Interviewer: A tyrosine on an exposed strand lies at the heart of this site, on the IIB component of a PTS system from Eubacteriales.

The target is: MKKIIVVVANSDYCIESLKKAGDSMDVEIKFEIQSEGKIINELSIRDIKESTAVLFAIDGEVEDLEKIERFIDCEYYEVEEQFIENDAKSVLQEILSDLN

The starting minibinder is: SPNFIRGNFGEVVRNRRAEVEAMSREEALKLVEEIKEEFKKEGMGDSIMAKAVVAILRKIAESL

Modelled complex:
Amino acid sequence: MKKIIVVVANSDYCIESLKKAGDSMDVEIKFEIQSEGKIINELSIRDIKESTAVLFAIDGEVEDLEKIERFIDCEYYEVEEQFIENDAKSVLQEILSDLN
Amino acid sequence: SPNFIRGNFGEVVRNRRAEVEAMSREEALKLVEEIKEEFKKEGMGDSIMAKAVVAILRKIAESL
Repeated sequence: MKKIIVVVANSDYCIESLKKAGDSMDVEIKFEIQSEGKIINELSIRDIKESTAVLFAIDGEVEDLEKIERFIDCEYYEVEEQFIENDAKSVLQEILSDLN
Repeated sequence: SPNFIRGNFGEVVRNRRAEVEAMSREEALKLVEEIKEEFKKEGMGDSIMAKAVVAILRKIAESL
């Protein structure tokens, strides 16, 4: 059964790394970008409901706390963006290992 | 290796919301600050979701 991890990030730069790593591990990455008061590619309620976990890769503050509340019931992971940039596969492996 | 902040924050919100709603406004605001300090002690004081939980509970307390 394919796992879906949803990602909330400041930029799409780390998303490509996560998607590439996910391809090698049979993990689907769905994402949204929150930056400067805007949400790009906003995750739907269905995306969040179908997810196995949420990963927050935000370096700053998130302006709208109500948009964070959408994820309150998810298995929650938060990591500094630099770790994704350095080794996205390791980040996903640790999340998947923790979930099992 | 990365230091993940991880948790199941939904249970915290559900349990603590009931406590907050059962108190006076002043007692509830005090509990919210105690919850914030508990997150700090757990190393989660800077967590985006932990801050959101505190903000949610504070809004409820302020509405009492």

How do they meet?

Designer: Every structure and binding effect here is a computed prediction, not a laboratory measurement. That tyrosine is target Y76. The binder's short strand pairs with it and target E78, while its first and third helices meet the target's L65 to D73 stretch. Each step edits the incumbent, the best binder so far.

Interviewer: Binder S1, at the chain's tip, grazes target F83 and E94. Is S1A likely to make the binder stickier?

Designer: No, likely unchanged, so serine stays. Alanine only brushes target E94.

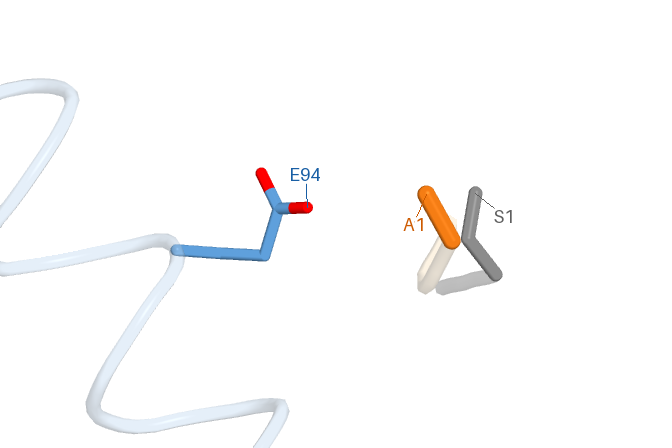
S1A is shown near target E94, with the old side chain gray, the new orange and target residues blue. Throughout, dashed lines are the polar contacts of just the one model drawn; the text follows the consensus of the predictions, so the two can differ.

Interviewer: Binder G10 bonds to target I72's backbone, and loop residue S47 to target E78. Does it bind better with G10M and S47Y?

Designer: No, it is predicted to bind worse. Both trade hydrogen bonds for packing, and binder I5 loses its pairing with target E78, possibly through crowding.

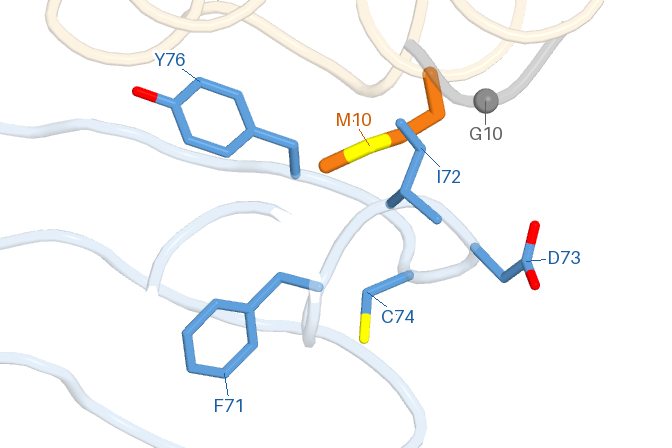
G10M is shown with target I72, D73 and Y76.

Interviewer: Binder loop residue F4 rests against target Y77, V79, V91, E94 and I95, while helical V53 skims target I72. Where does F4L with V53I land?

Designer: Above the incumbent in the predictions, so both carry forward. Leucine keeps target Y77, E94 and I95; isoleucine has no stable partner. Leucine may fit this largely greasy patch better, though this step cannot separate the edits.

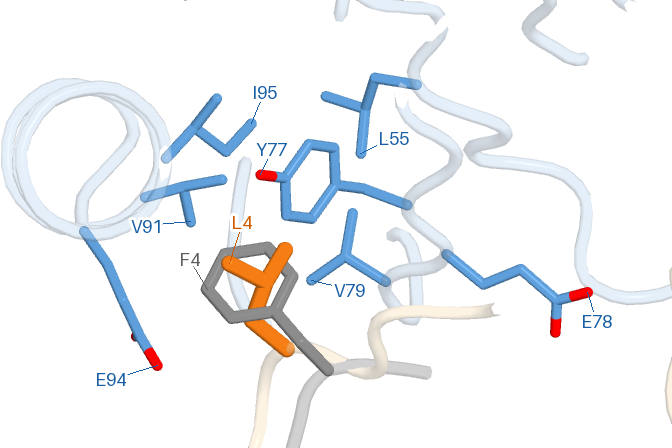
F4L is shown with target Y77, V79, E94 and I95.

Interviewer: Evaluate L4D with I48V. Binder L4 occupies that patch, and I48, in the third helix, touches target F56, I58 and V62.

Designer: Predicted affinity falls sharply, and the binder shifts. Valine keeps those partners, but aspartate leaves the patch and just brushes target E78. Burying a charge there is probably costly.

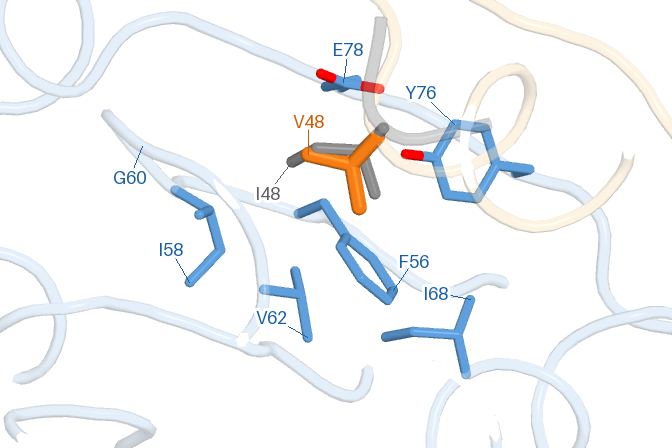
I48V is shown with target F56, I58 and V62.

Interviewer: Binder I5 pairs with target E78, and helical I56 leans on target E69. Are I5V and I56F likely to make it stickier?

Designer: No, likely less sticky. Valine keeps the pairing, and phenylalanine meets target L65 instead. Binder F9 loses target I68, E69 and F71, though the contacts give no clear cause.

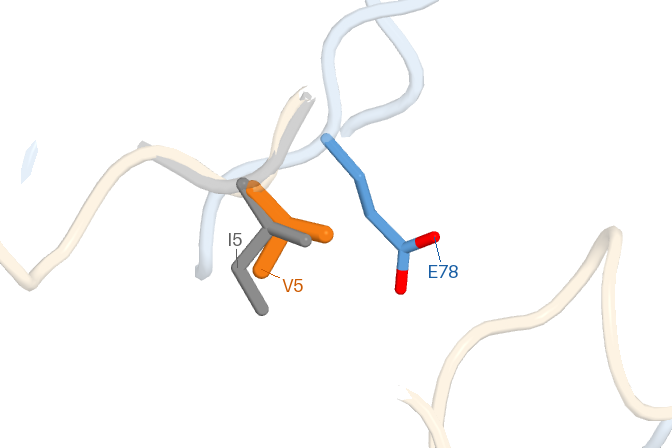
I5V is shown with target E78.

Interviewer: Does it bind better with I5R and F9L? Binder I5 pairs with target E78; F9, in the first helix, touches target I68, E69, F71, I72 and Y76.

Designer: No, modelled binding is worse. Arginine adds a salt bridge to target E78, but leucine scarcely reaches target I68 and I72. Lost aromatic packing may be the cost.

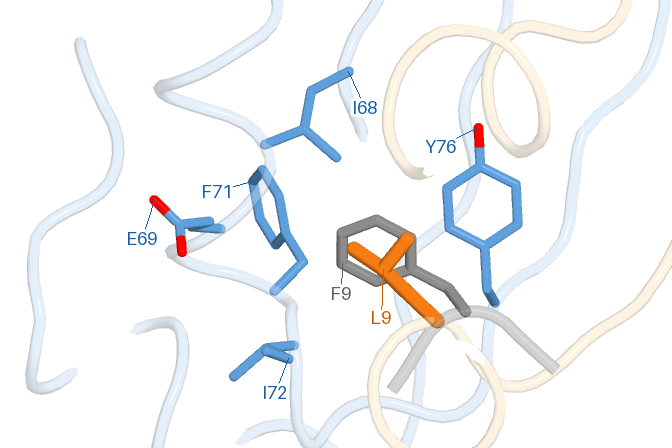
F9L is shown with target I68, I72 and Y76.

Interviewer: Binder N3, in the opening loop, lies against target F83. Where does N3F land?

Designer: On par in the predictions, so asparagine stays. The ring adds target V91 and E94, but extra contact brings no evident benefit.

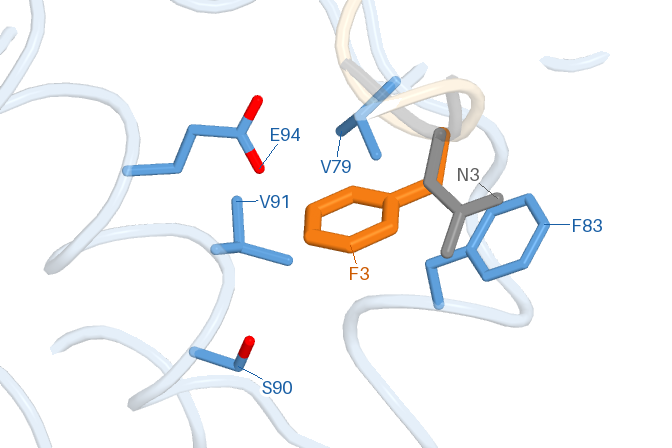
N3F is shown with target F83, V91 and E94.

Interviewer: Evaluate S24N with A55E. Binder loop residue S24 has no lasting target contact, and helical A55 touches target L65.

Designer: Predicted affinity increases, and both are kept. Asparagine stays off the interface, while glutamate still meets target L65, perhaps offering more surface through its longer stem. Binder G10 and S47 regain hydrogen bonds to the target, but neither edit can take sole credit.

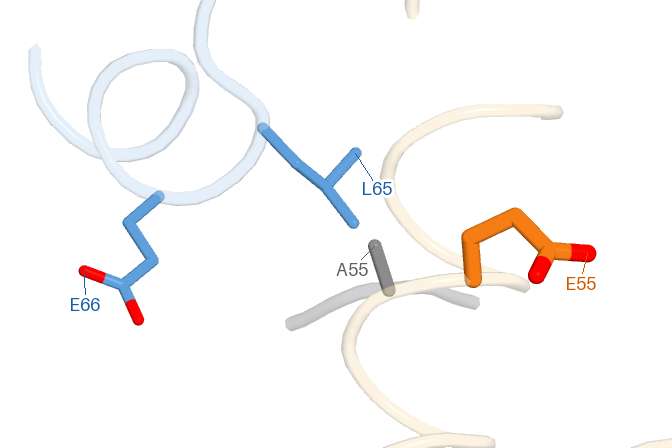
A55E is shown with target L65 and E66.

Interviewer: Binder L4 sits against target Y77, E94 and I95. Is L4S likely to make it stickier?

Designer: No, likely far less sticky. Serine gives up those partners and only skims target E78. This lone edit suggests the patch needs a substantial hydrophobic side chain.

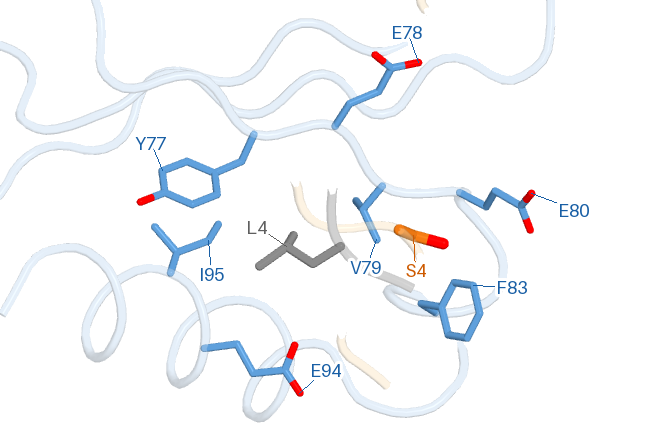
L4S is shown with target Y77, E78, E94 and I95.

Interviewer: Binder V13, in the first helix, touches target I72. Does it bind better with V13F?

Designer: Yes, it is predicted to, and F13 joins the incumbent. The ring spans target E69 and I72, and binder I53 now meets I72 too. That hydrophobic side chain is probably covered more fully.

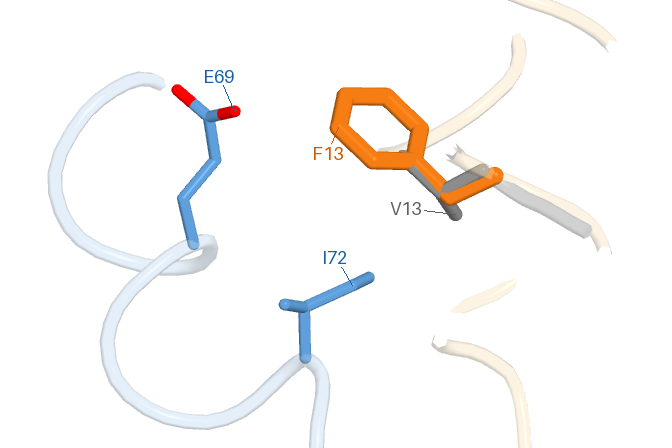
V13F is shown with target E69 and I72.

Interviewer: Binder I5 both pairs with and lies against target E78. Where does I5R alone land?

Designer: On par in predicted binding, so isoleucine stays. Arginine keeps both contacts and adds a salt bridge, perhaps worth little in competition with water. That points toward F9L as the earlier pair's problem.

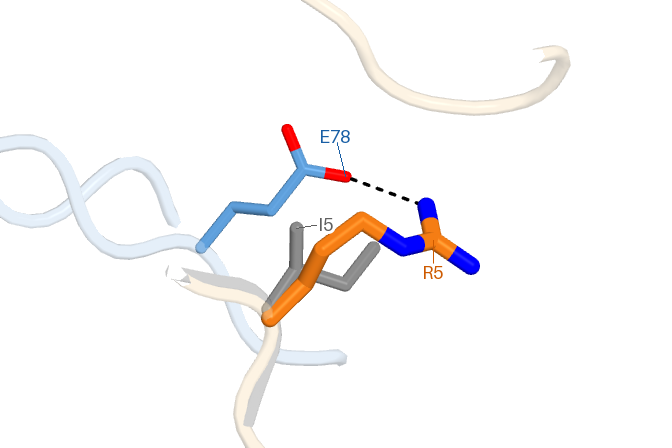
I5R is shown with target E78.

Interviewer: Evaluate L4A with M49I. Binder L4 touches target Y77, V79, E94 and I95; helical M49 touches target I68, F71 and Y76.

Designer: Computed affinity decreases. Alanine loses the patch, and isoleucine retains only target Y76. Both probably lack the necessary reach.

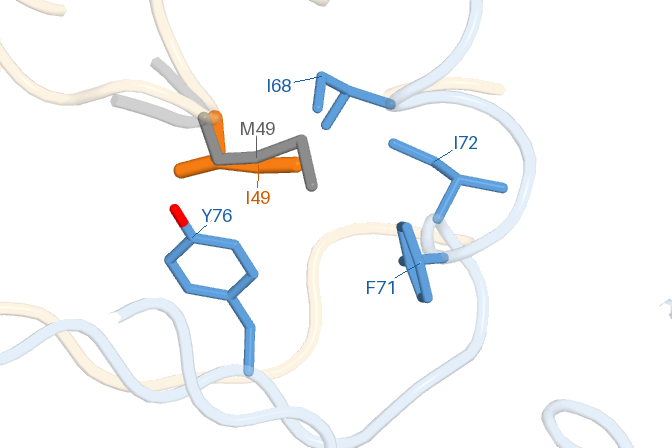
M49I is shown with target I68, F71 and Y76.

Interviewer: Binder I5 and G7 bond to the backbones of target E78 and Y76. Are I5V and G7P likely to make it stickier?

Designer: No, likely much less sticky. Both bonds vanish, though valine still touches target E78. Valine allowed pairing earlier, so I suspect proline, which is rigid and lacks a backbone amide hydrogen.

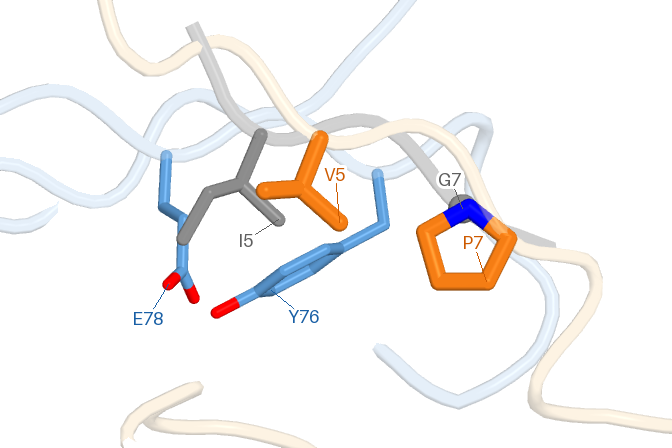
I5V and G7P are shown with target Y76 and E78.

Interviewer: Binder loop residue N8 hydrogen-bonds to target E75, and G10 to target I72's backbone. Does it bind better with N8H and G10Y?

Designer: No, expected binding is worse. Histidine hardly reaches target E75, and tyrosine lies on target D73, which loses its salt bridge with binder R14. As with methionine, bulk at position 10 may prevent close backbone approach.

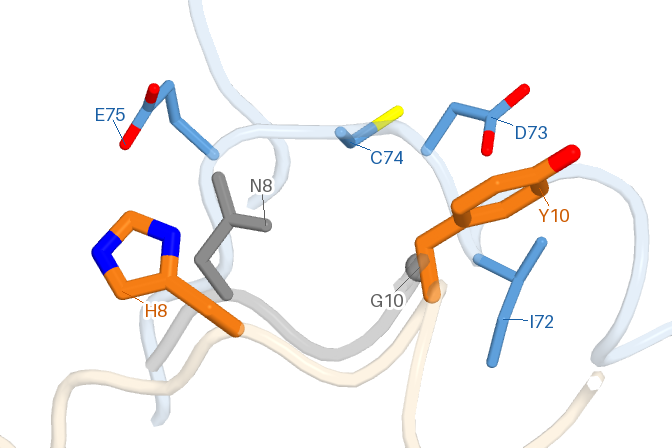
G10Y and N8H are shown with target I72, D73 and E75.

Interviewer: Binder I5 pairs with target E78, while its strand neighbour R6 lies on target Y77 and salt-bridges D98. Where does I5W with R6N land?

Designer: Far below the incumbent in the predictions. Tryptophan preserves the pairing. Asparagine keeps target Y77 but offers D98 only a hydrogen bond. The missing charge may matter, although tryptophan's bulk could contribute.

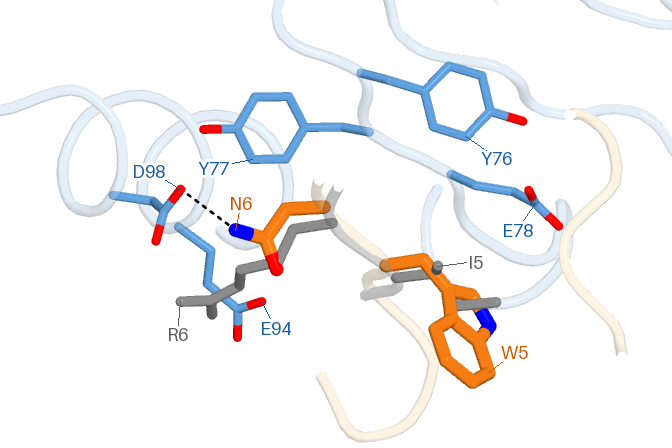
R6N and I5W are shown with target Y77, E78 and D98.

Interviewer: Evaluate I5P with G7R, at the binder positions pairing with target E78 and Y76.

Designer: Modelled affinity decreases. Arginine keeps the backbone bond to target Y76, but proline loses the one to E78. Again, proline probably interrupts strand pairing.

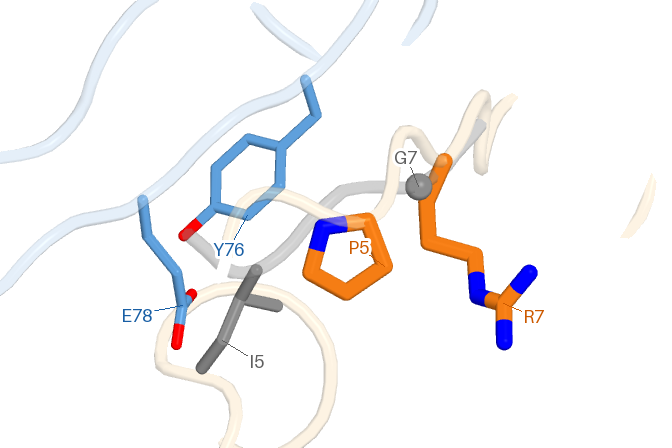
G7R and I5P are shown with target Y76 and E78.

Interviewer: Binder S47 bonds to target E78, and M49 nestles against target I68, F71 and Y76. Are S47N and M49W likely to make it stickier?

Designer: No, likely far less sticky. Asparagine disengages. Tryptophan keeps the packing and adds target I72, but binder positions 48 and 49 lose their backbone bonds to target E78 and Y76. The large ring may wedge the helix away.

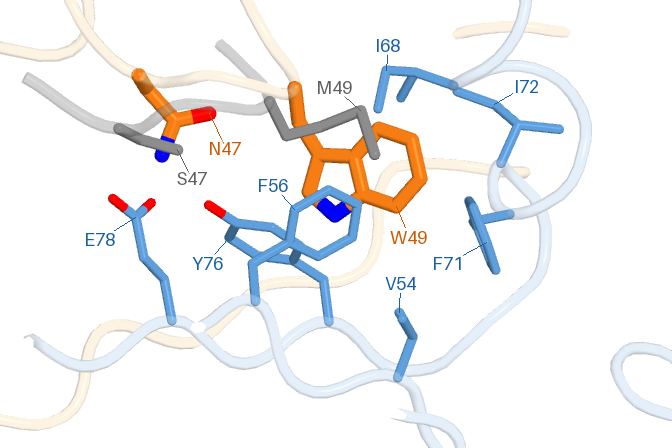
M49W and S47N are shown with target I68, F71, Y76 and E78.

Interviewer: Binder L4 contacts target Y77, V79, E94 and I95. Does it bind better with L4F, restoring the starting residue?

Designer: No, predicted binding is worse. Phenylalanine keeps those partners and adds target V91, but binder S1 loses its bond to target E94. This isolates a preference for leucine, plausibly one of shape.

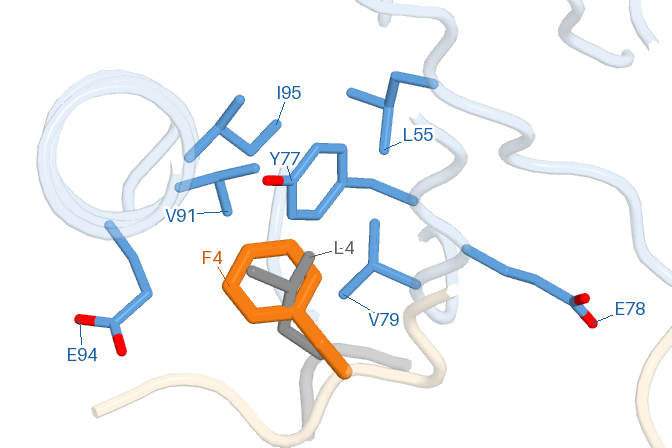
L4F is shown with target Y77, V91, E94 and I95.

Interviewer: Binder F13 covers target E69 and I72, and E55 touches target L65. Where does F13I with E55Q land?

Designer: Far below the incumbent, as modelled. Glutamine keeps target L65, but isoleucine reaches only target I72, which binder I53 releases. Losing the ring is a plausible cause, given V13F, though the charge change is not isolated.

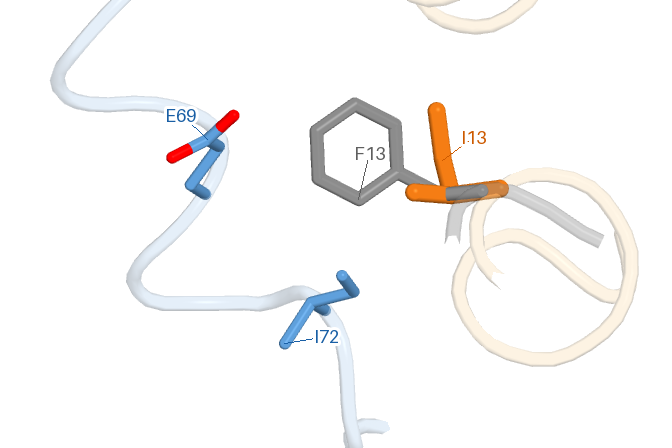
F13I is shown with target E69 and I72.

Interviewer: Which design comes out best overall?

Designer: The one carrying F4L, V13F, S24N, V53I and A55E. It is predicted to bind far better than the start, with a confidently modelled interface.

Its sequence is: SPNLIRGNFGEVFRNRRAEVEAMNREEALKLVEEIKEEFKKEGMGDSIMAKAIVEILRKIAESL

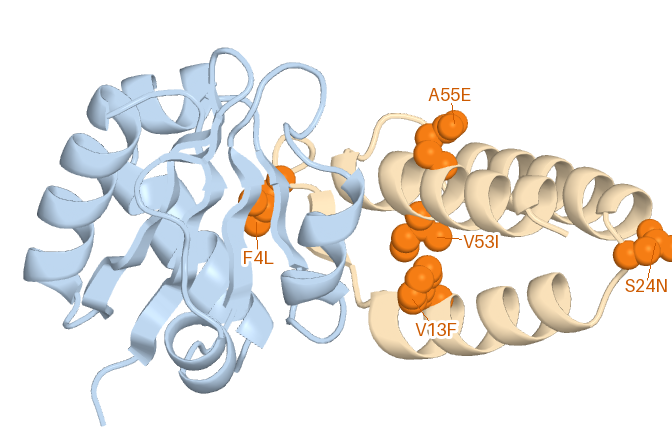
The final complex is shown with the target pale blue, the binder pale orange and side chains differing from the start as orange spheres.

Interviewer: What does this target want from a binder?

Designer: Most clearly, the predictions favor leucine at binder position 4, against target Y77, V79 and I95, and phenylalanine at 13, across target E69 and I72. They also favor intact backbone pairing from binder positions 5 and 7 to target E78 and Y76, with isoleucine or arginine acceptable at 5.

Paired edits suggest, less firmly, keeping binder R6 for its charge beside target D98, aromatic F9 against target Y76, and tiny G10 beside target I72. They likewise support binder S47 bonding to target E78, flexible M49 reaching target I68 and F71, and E55 beside target L65.

The predictions discourage small or polar residues at binder position 4, proline in the strand, and bulk that gains packing at the expense of backbone hydrogen bonds.